Designing a minibinder for a peptidase M20 dimerisation domain-containing protein

How can a small helical protein hold a patch made largely of leucine and alanine, bordered by loops bearing arginine, histidine and glutamine? It must cover nonpolar surface while accommodating a polar rim. That is the problem posed by this peptidase M20 dimerisation domain-containing protein from Streptomycetaceae. All structures and binding outcomes here are computed predictions, not measurements.

Target sequence: MTSRARTLTAAVRKRCADLARIETPSGDAPRLNTLAEELAAGYTATGATATRDSCAHGDHLVLNWPGRHEELPHLLVVGHHDTVWPVGTLADWPVEEQDGCLTGPGILDMKGGLALLEGAFALLADLGQRPHRPVRMIVVSDEEVGSPDGRRLFEQHLRGAAAVLGLEPAHPDGRLKTARRGTARVRLTVTGREAHSGNDAADGISAIDELVDQLVAVRGLTRQPGTELNTGRIGGGTRANVVAGRAEAEIGLRFVTTEAQRRTLDTLAHLTANRPGANVRTEVLSSRPAWPERSANPLLRHVRSLAAALGHHLDGAPAGGAGDTNLAGARGLPTLDGLGAVGAGPHARHEHLRIDQLGPRMALLAALLAVPLPRLR

Starting binder, 64 residues: MKDVKEMIKKLLLMLYFSFREEGDDDEAKEIIEHIKLFIDEDDVDDPDGKEIKEVLDSDDDDDD

Backbone model:
């Protein structure tokens, strides 16, 4: 029996490393499809039925495990197999074990979580157990670029879910993610009228001066709580002796609440030019809805109870970054993220997961799958 | 390693009591068989091992 426990833990550790050694940048369809096939094989060995959902930029996966009570609503598990890391990163930064951690590109975000779920189902099978209710997992290929196609798949499979569990990494201290900020990227474009600045300046309408005034006004949106704003790019004009006829900015936004997000985007959509003859246009290039923190969280209470029964204290905290669980949390579905690996440095060259947390997270996921959910609403 | 083994023991106990609470006696007995396979003599002296022994002793009485 001790040998079996050691074997399961070693297998999860090896699987984390093996998955991370398959490079899968967003948009690399052949590499994403290779990993999708590898994941499908691993999950079907635990009793899943796997379906590929075709996408030109890399296929998604839909996985279904039967439960003891097929009449109950499914548990929805969400993850992604794409990473931010370009092909060739492994040549300079191989997957390595160092100081009780696995380091490497995508090991924490989120290939560790994909391996942990596989290990959790393998643990249940070793114990002769099945999930309490049906389990459905969605693995999307495009999360790191905002899930432009994967959103369709999430929206399809959110219907009827009892709860939504995200396998992205926990907070570095091990806490689960109970809320995630909304995000938007907005382009602000100003059109004016070119003119020679020395000879015909009165005929010109400066797009740059208008954009500057607009950006000063837009900065005021951060005076209200729940909105963070970063003007990340600005451009316009041609030459110093020409009144600029066009100018633009790209603005990054983060939102704590759905109300702050709606209010901010509505204000941006209704901007009008101060200068007669100028035009201001706003385009939302991408967005994810805010998943706000809620005062009552019965799903978190349940997971804390499972962790306590396993001998651990576990808690939750809001997260500043967005993910696919935002779609579920924003709709008020019972949702937690951060059920994957514990570590630090996602999207940075110090990315790692803690090996000593793999066993505890595998056991927690196994308990979540097998123990009945309480009433969550 | 010891920590993982202890967590698996606690998971088995949690599942056993969950099945007993729901009246799923066949599933609870299945857990007992896994508990028996997972426990060795050294585990009986641990606090969790004593709880497991109490479960095993209680289940034997129920098999009448």
């Amino acid at each position: 029996m001790t040998s079996r426990a050691r074997t399961l833990t070693a297998a999860v550790r090896k699987r984390c490393a093996d998955l991370a050694r398959i490079e899968t940048p967003s948009g690399d369809a052949p590499r994403l499809n290779t990993l999708a096939e590898e994941l499908a094989a691993g999950y079907t060995a635990t009793g899943a039925t796997a379906t590929r959902d075709s996408c030109a930029h890399g296929d998604h996966l839909v996985l279904n495990w039967p439960g003891r009570h097929e009449e109950l609503p499914h548990l929805l598990v969400v993850g992604h197999h794409d990473t931010v890391w370009p092909v060739g990163t492994l040549a300079d930064w191989p997957v390595e074990e160092q100081d009780g951690c696995l380091t490497g590109p995508g090991i924490l975000d989120m290939k560790g979580g994909l391996a942990l779920l596989e290990g959790a189902f393998a643990l249940l099978a070793d114990l002769g157990q099945r999930p309490h209710r049906p389990v459905r997992m969605i693995v999307v290929s495009d999360e790191e670029v905002g899930s432009p196609d994967g959103r369709r798949l999430f929206e399809q499979h959110l219907r009827g879910a009892a709860a939504v569990l995200g396998l992205e990494p926990a907070h570095p201290d091990g806490r689960l993610k109970t809320a995630r900020r909304g995000t938007a990227r907005v382009r602000l474009t100003v059109t004016g009228r070119e003119a020679h600045s020395g000879n015909d300046a009165a005929d010109g309408i400066s797009a740059i001066d208008e954009l500057v005034d607009q950006l000063v006004a837009v900065r005021g949106l951060t005076r209200q709580p729940g909105t963070e704003l970063n003007t990340g790019r600005i451009g316009g004009g041609t030459r110093a002796n020409v009144v600029a006829g066009r100018a633009e900015a790209e603005i990054g936004l983060r939102f704590v609440t759905t109300e702050a997000q709606r209010r901010t985007l509505d204000t941006l959509a209704h901007l009008t030019a101060n200068r007669p003859g100028a035009n201001v246009r706003t385009e939302v290039l991408s967005s994810r809805p805010a998943w706000p923190e809620r005062s009552a969280n019965p799903l978190l209470r349940h997971v804390r109870s499972l962790a306590a029964a396993l001998g651990h204290h576990l808690d939750g905290a809001p997260a500043g970054g967005a993910g696919d669980t935002n779609l579920a949390g924003a709709r008020g579905l019972p949702t937690l993220d951060g059920l994957g690996a514990v570590g630090a440095g996602p999207h940075a060259r110090h990315e790692h997961l803690r090996i000593d947390q793999l066993g505890p997270r595998m056991a927690l996921l196994a308990a979540l799958l097998a123990v009945p959910l309480p009433r969550l609403r | 390693m010891k920590d993982v083994k202890e967590m698996i023991k606690k998971l088995l106990l949690m599942l056993y009591f969950s099945f007993r609470e729901e009246g799923d006696d066949d599933e609870a007995k299945e857990i007992i068989e896994h508990i028996k396979l997972f426990i060795d003599e050294d585990d009986v002296d641990d606090p969790d091992g004593k709880e497991i022994k109490e479960v095993l002793d209680s289940d034997d009485d129920d098999d009448d």

Each variant alters the running best, initially this starting binder, and is compared with it.

Q: What happens with L to P at position 11, in the binder's first helix?

A: The variant is inferior by the score and is dropped. Binder L11 packs against target L123, L127 and A367, but with proline no reliable bound arrangement emerges. Proline lacks a backbone NH and offers less nonpolar reach, so it may both distort the helix and leave this patch uncovered.

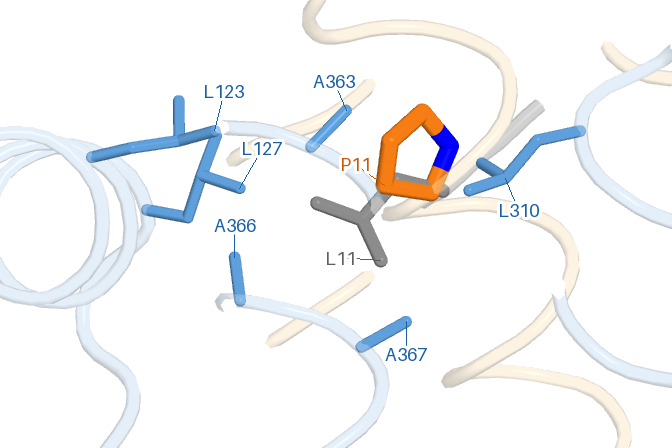
L to P at position 11 on the earlier design's pose, with the old side chain gray, the new one orange, and target residues including L123, L127 and A367 blue. The close-ups each come from a single predicted structure, whose polar contacts are dashed; a bond that most other predictions lack is treated as absent in the text.

Q: What about L to K at position 11 with F to E at position 19, both in the first helix?

A: This pair is inferior by the score and is discarded. Binder L11 sits among nonpolar groups and F19 rests against target R68 and Q129; the variant's placement is uncertain. Burying a lysine charge or losing the aromatic ring could each be costly, and their effects cannot be separated.

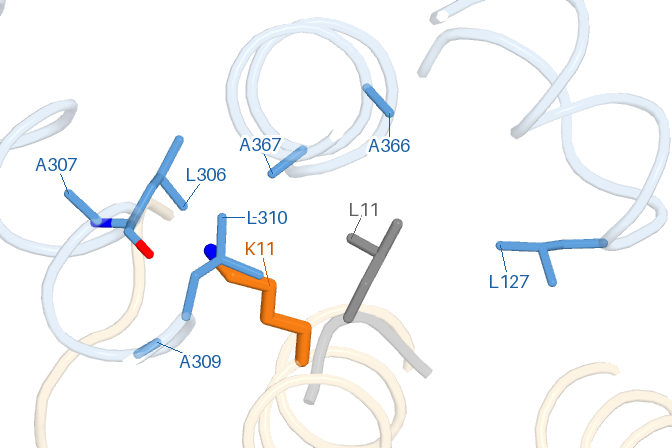
L to K at position 11 on the earlier design's pose, near target L127, L310 and A367.

Q: How does the binder fare with L to W at position 12, E to L at position 22 and L to A at position 37?

A: By the score it is inferior, so the starting design stays. In the first helix, L12 and E22 touch target L127 and P372 respectively; in the second, L37 touches target M1. The variant has no dependable pose, leaving open whether added bulk, added hydrophobicity or lost packing is responsible.

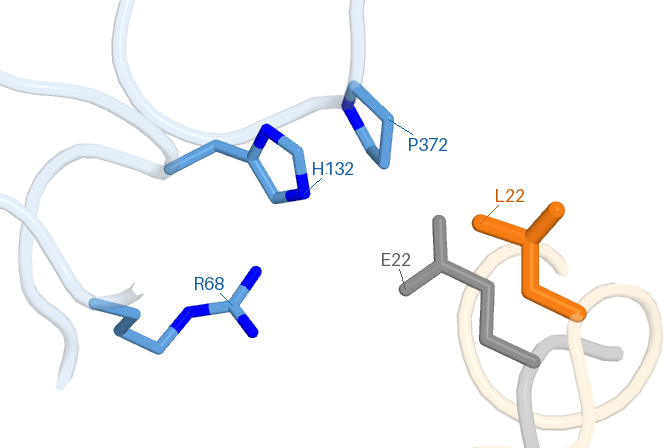
E to L at position 22, with target R68, H132 and P372.

Q: What follows from E to N at position 22 alone?

A: The variant is superior by the score and becomes the running best. Asparagine keeps the contact with target P372. Binder V4, L11 and S18 gain contacts with target R6, L310 and V371 respectively, while binder M1, L15 and L37 each lose one. A shorter, neutral side chain may let the helix settle differently, though the local contact does not explain the gain.

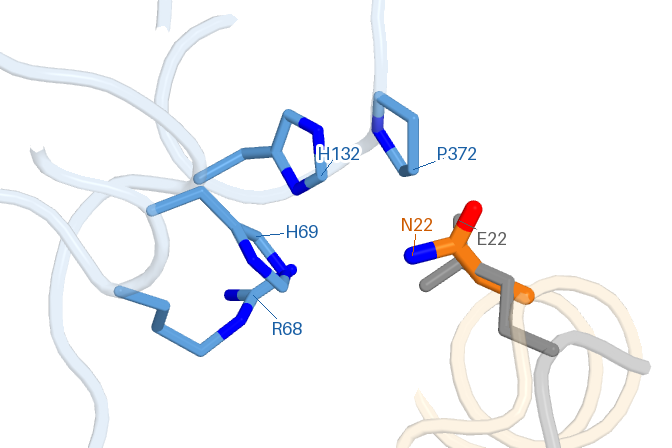
E to N at position 22, with target R68, H69, H132 and P372.

Q: What does M to L at position 14, in the first helix, do?

A: It is superior by the score and is carried forward. Both side chains pack against target L306, A309 and L310, but leucine touches V371 in place of A367. Leucine favors helices and is less flexible than methionine, which may make it cheaper to fix against this nonpolar surface.

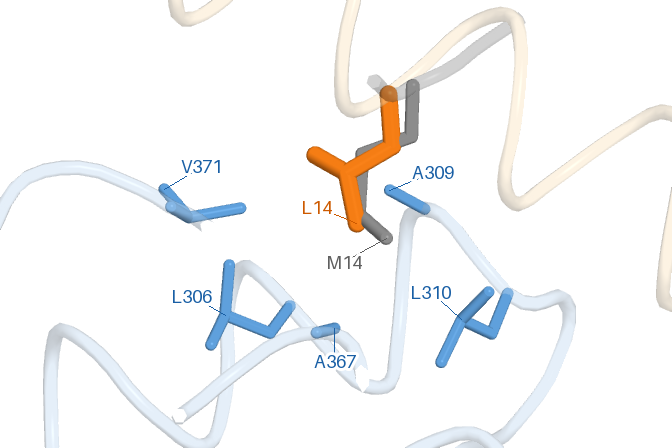
M to L at position 14, with target L306, A309, L310, A367 and V371.

Q: What comes of M to I at position 7 with I to K at position 31?

A: The result is far inferior by the score, and neither replacement is kept. Binder M7 lies against target G359 and A363, and I31, in the second helix, against target Q129. The variant cannot be placed with confidence. Branched isoleucine may fit poorly over such small residues, or lysine may spoil the packing at 31.

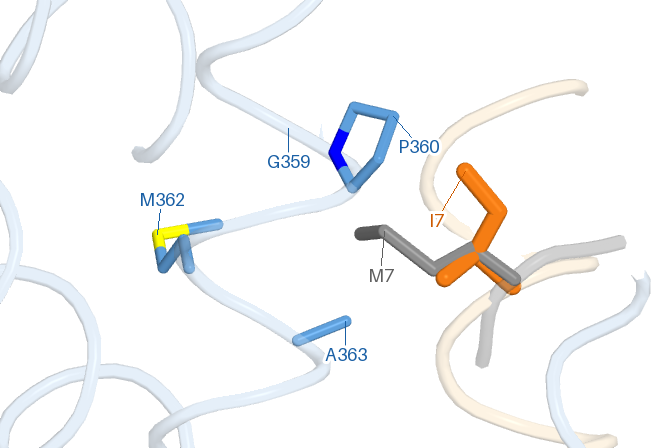
M to I at position 7 on the earlier design's pose, with target G359, P360, M362 and A363.

Q: And I to M at position 8, D to E at position 24 and E to K at position 30?

A: Together they are superior by the score, and all enter the running best. In the first helix, I8 touches only target A5, whereas methionine also reaches target M1 and L123. In the binder's loop, D24 only grazes the target, while the longer glutamate forms a salt bridge with target R68 and a hydrogen bond to H69. In the second helix, E30 gives up its own bridge to R68, and lysine just brushes target G128 and Q129. Extra reach at 8 and 24 plausibly helps, but no replacement is isolated.

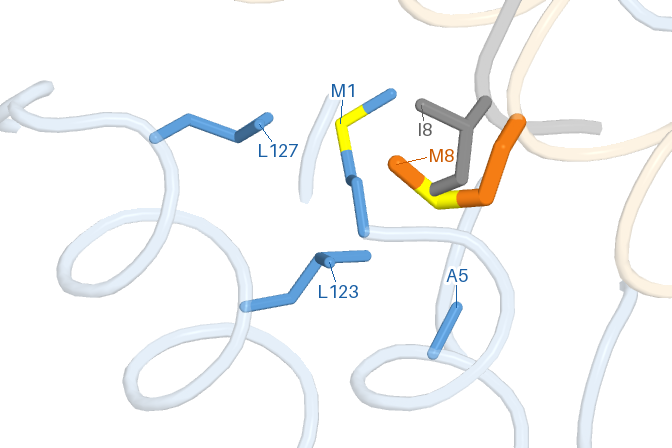
I to M at position 8, with target M1, A5, L123 and L127.

Q: What is the effect of H to N at position 34, in the second helix?

A: The two designs are about level by the score, and histidine stays. Asparagine loses the contact with target M1 but still packs against L127 and hydrogen-bonds to its backbone. This suggests that the ring is dispensable when those interactions remain.

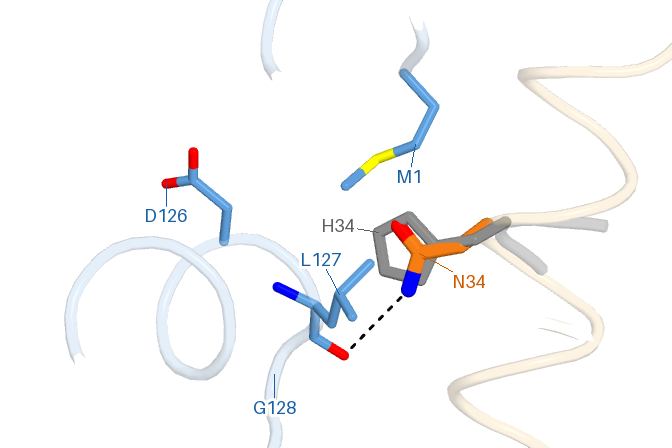
H to N at position 34, with target M1, D126, L127 and G128.

Q: How do S to L at position 18, E to Q at position 27 and F to L at position 38 turn out?

A: The variant is far inferior by the score and is set aside. In the first helix, L18 touches target V371, as serine does. In the second, Q27 keeps target R68 and adds packing and a backbone hydrogen bond with Q129, while L38 barely reaches target M1, on which phenylalanine rests. Lost aromatic packing or crowding at 18 may contribute, but the contacts do not settle the cause.

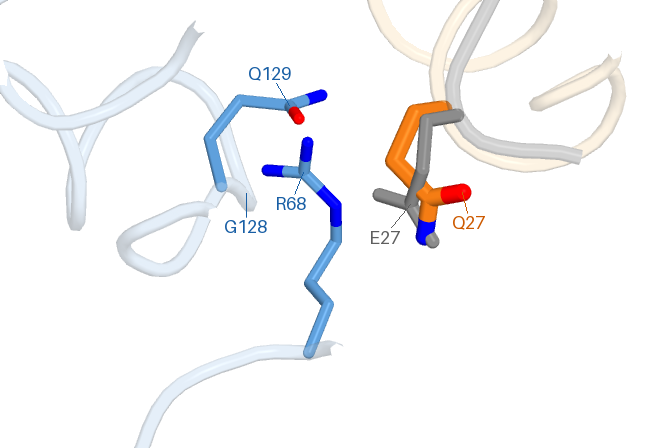
E to Q at position 27, with target R68, G128 and Q129.

Q: What about L to Y at position 14?

A: By the score there is little difference, so leucine remains. Tyrosine keeps target L306, A309 and A367 and exchanges L310 for V371. The patch seems to have room for a ring without rewarding the extra size.

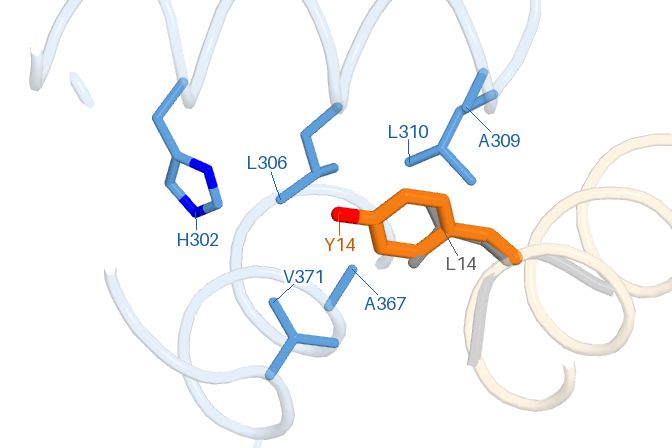
L to Y at position 14, with target L306, A309, L310, A367 and V371.

Q: What results from E to A at position 27 with D to Y at position 42?

A: This variant is superior by the score and becomes the running best. A27 keeps the contact with target R68 and adds a backbone hydrogen bond to Q129. Loop position 42 has no lasting target contact before or after, though neighboring binder E41 gains a hydrogen bond to the backbone of target M1. Small, helix-favoring alanine may fit well, but credit belongs to the pair. Q27 makes a backbone bond to Q129 too, so that bond guarantees no gain.

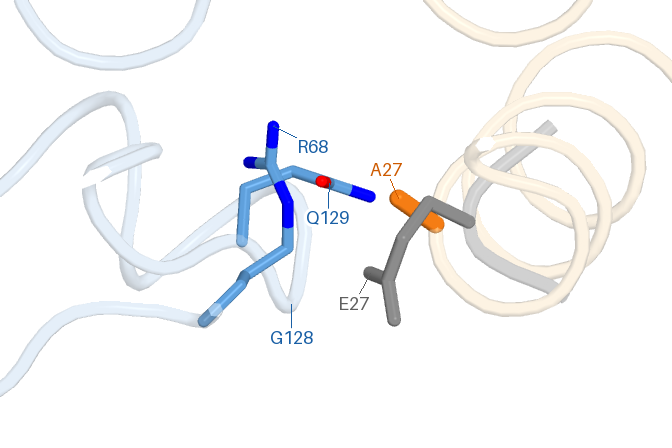
E to A at position 27, with target R68, G128 and Q129.

Q: What does M to S at position 1, the binder's N terminus, do?

A: It is inferior by the score, and methionine is retained. The methionine has no persistent target contact, and serine only skims target R6, so the contacts do not explain the decline.

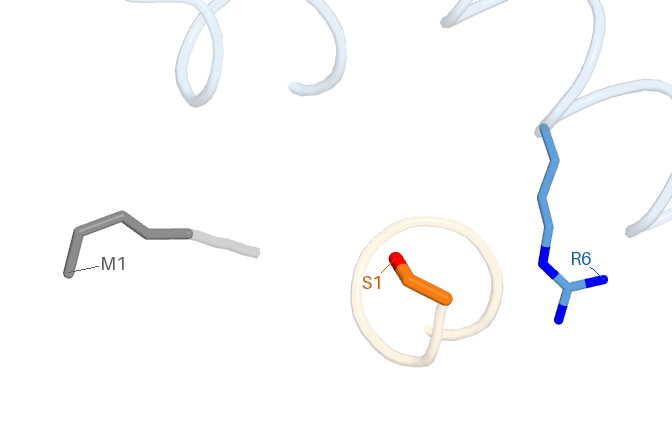
M to S at position 1 beside target R6, with the old binder laid onto the new pose.

Q: What happens with D to S at position 3 and V to W at position 4?

A: The pair proves inferior by the score and is not adopted. Loop position 3 makes no stable target contact either way. In the first helix, V4 packs against target A5 and R6; tryptophan keeps A5, hydrogen-bonds to its backbone and trades R6 for G359 and M362. Binder A27 also loses target R68. The large ring may shift the binder, although an effect of serine cannot be excluded.

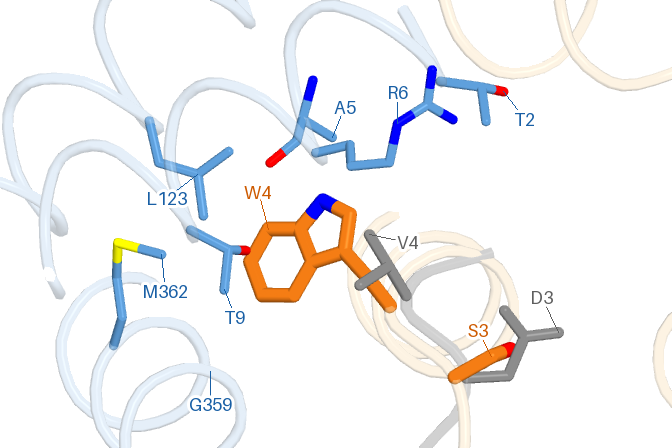
V to W at position 4 and D to S at position 3, with target A5, R6, G359 and M362.

The best design overall carries M8, L14, N22, E24, A27, K30 and Y42. It is far superior to the start by the score, and its interface is predicted with confidence.

Final binder: MKDVKEMMKKLLLLLYFSFRENGEDDAAKKIIEHIKLFIDEYDVDDPDGKEIKEVLDSDDDDDD

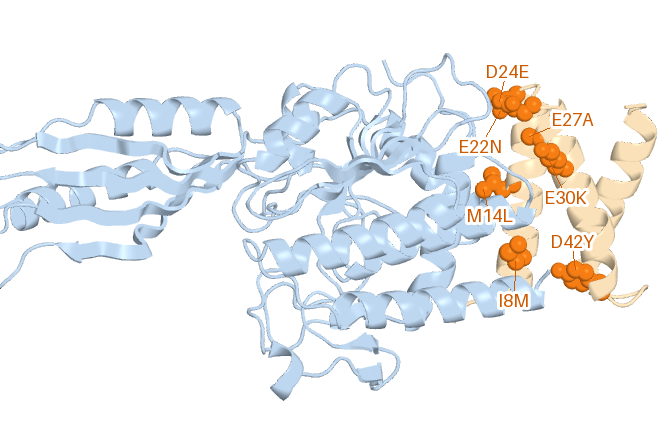
The final complex, target pale blue and binder pale orange, with side chains that differ from the start as orange spheres.

For this target, the predictions favor a first helix that lays nonpolar side chains at binder positions 7, 8, 11, 12 and 14 over the target's leucines and alanines. Leucine suits 11, and leucine or tyrosine suits 14. At the rim, they favor neutral asparagine at 22 and, as parts of combined replacements, glutamate at 24 reaching target R68 and H69 and alanine at 27. Position 34 accepts histidine or asparagine, each bonding to the backbone of target L127, while binder F19, I31 and F38 supply further packing.

The predictions disfavor proline at binder position 11 and serine at 1. Less certainly, since these come only in combinations, they argue against lysine at 11 or 31, isoleucine at 7, added bulk at 4, 12 or 18, and loss of the rings at 19 and 38.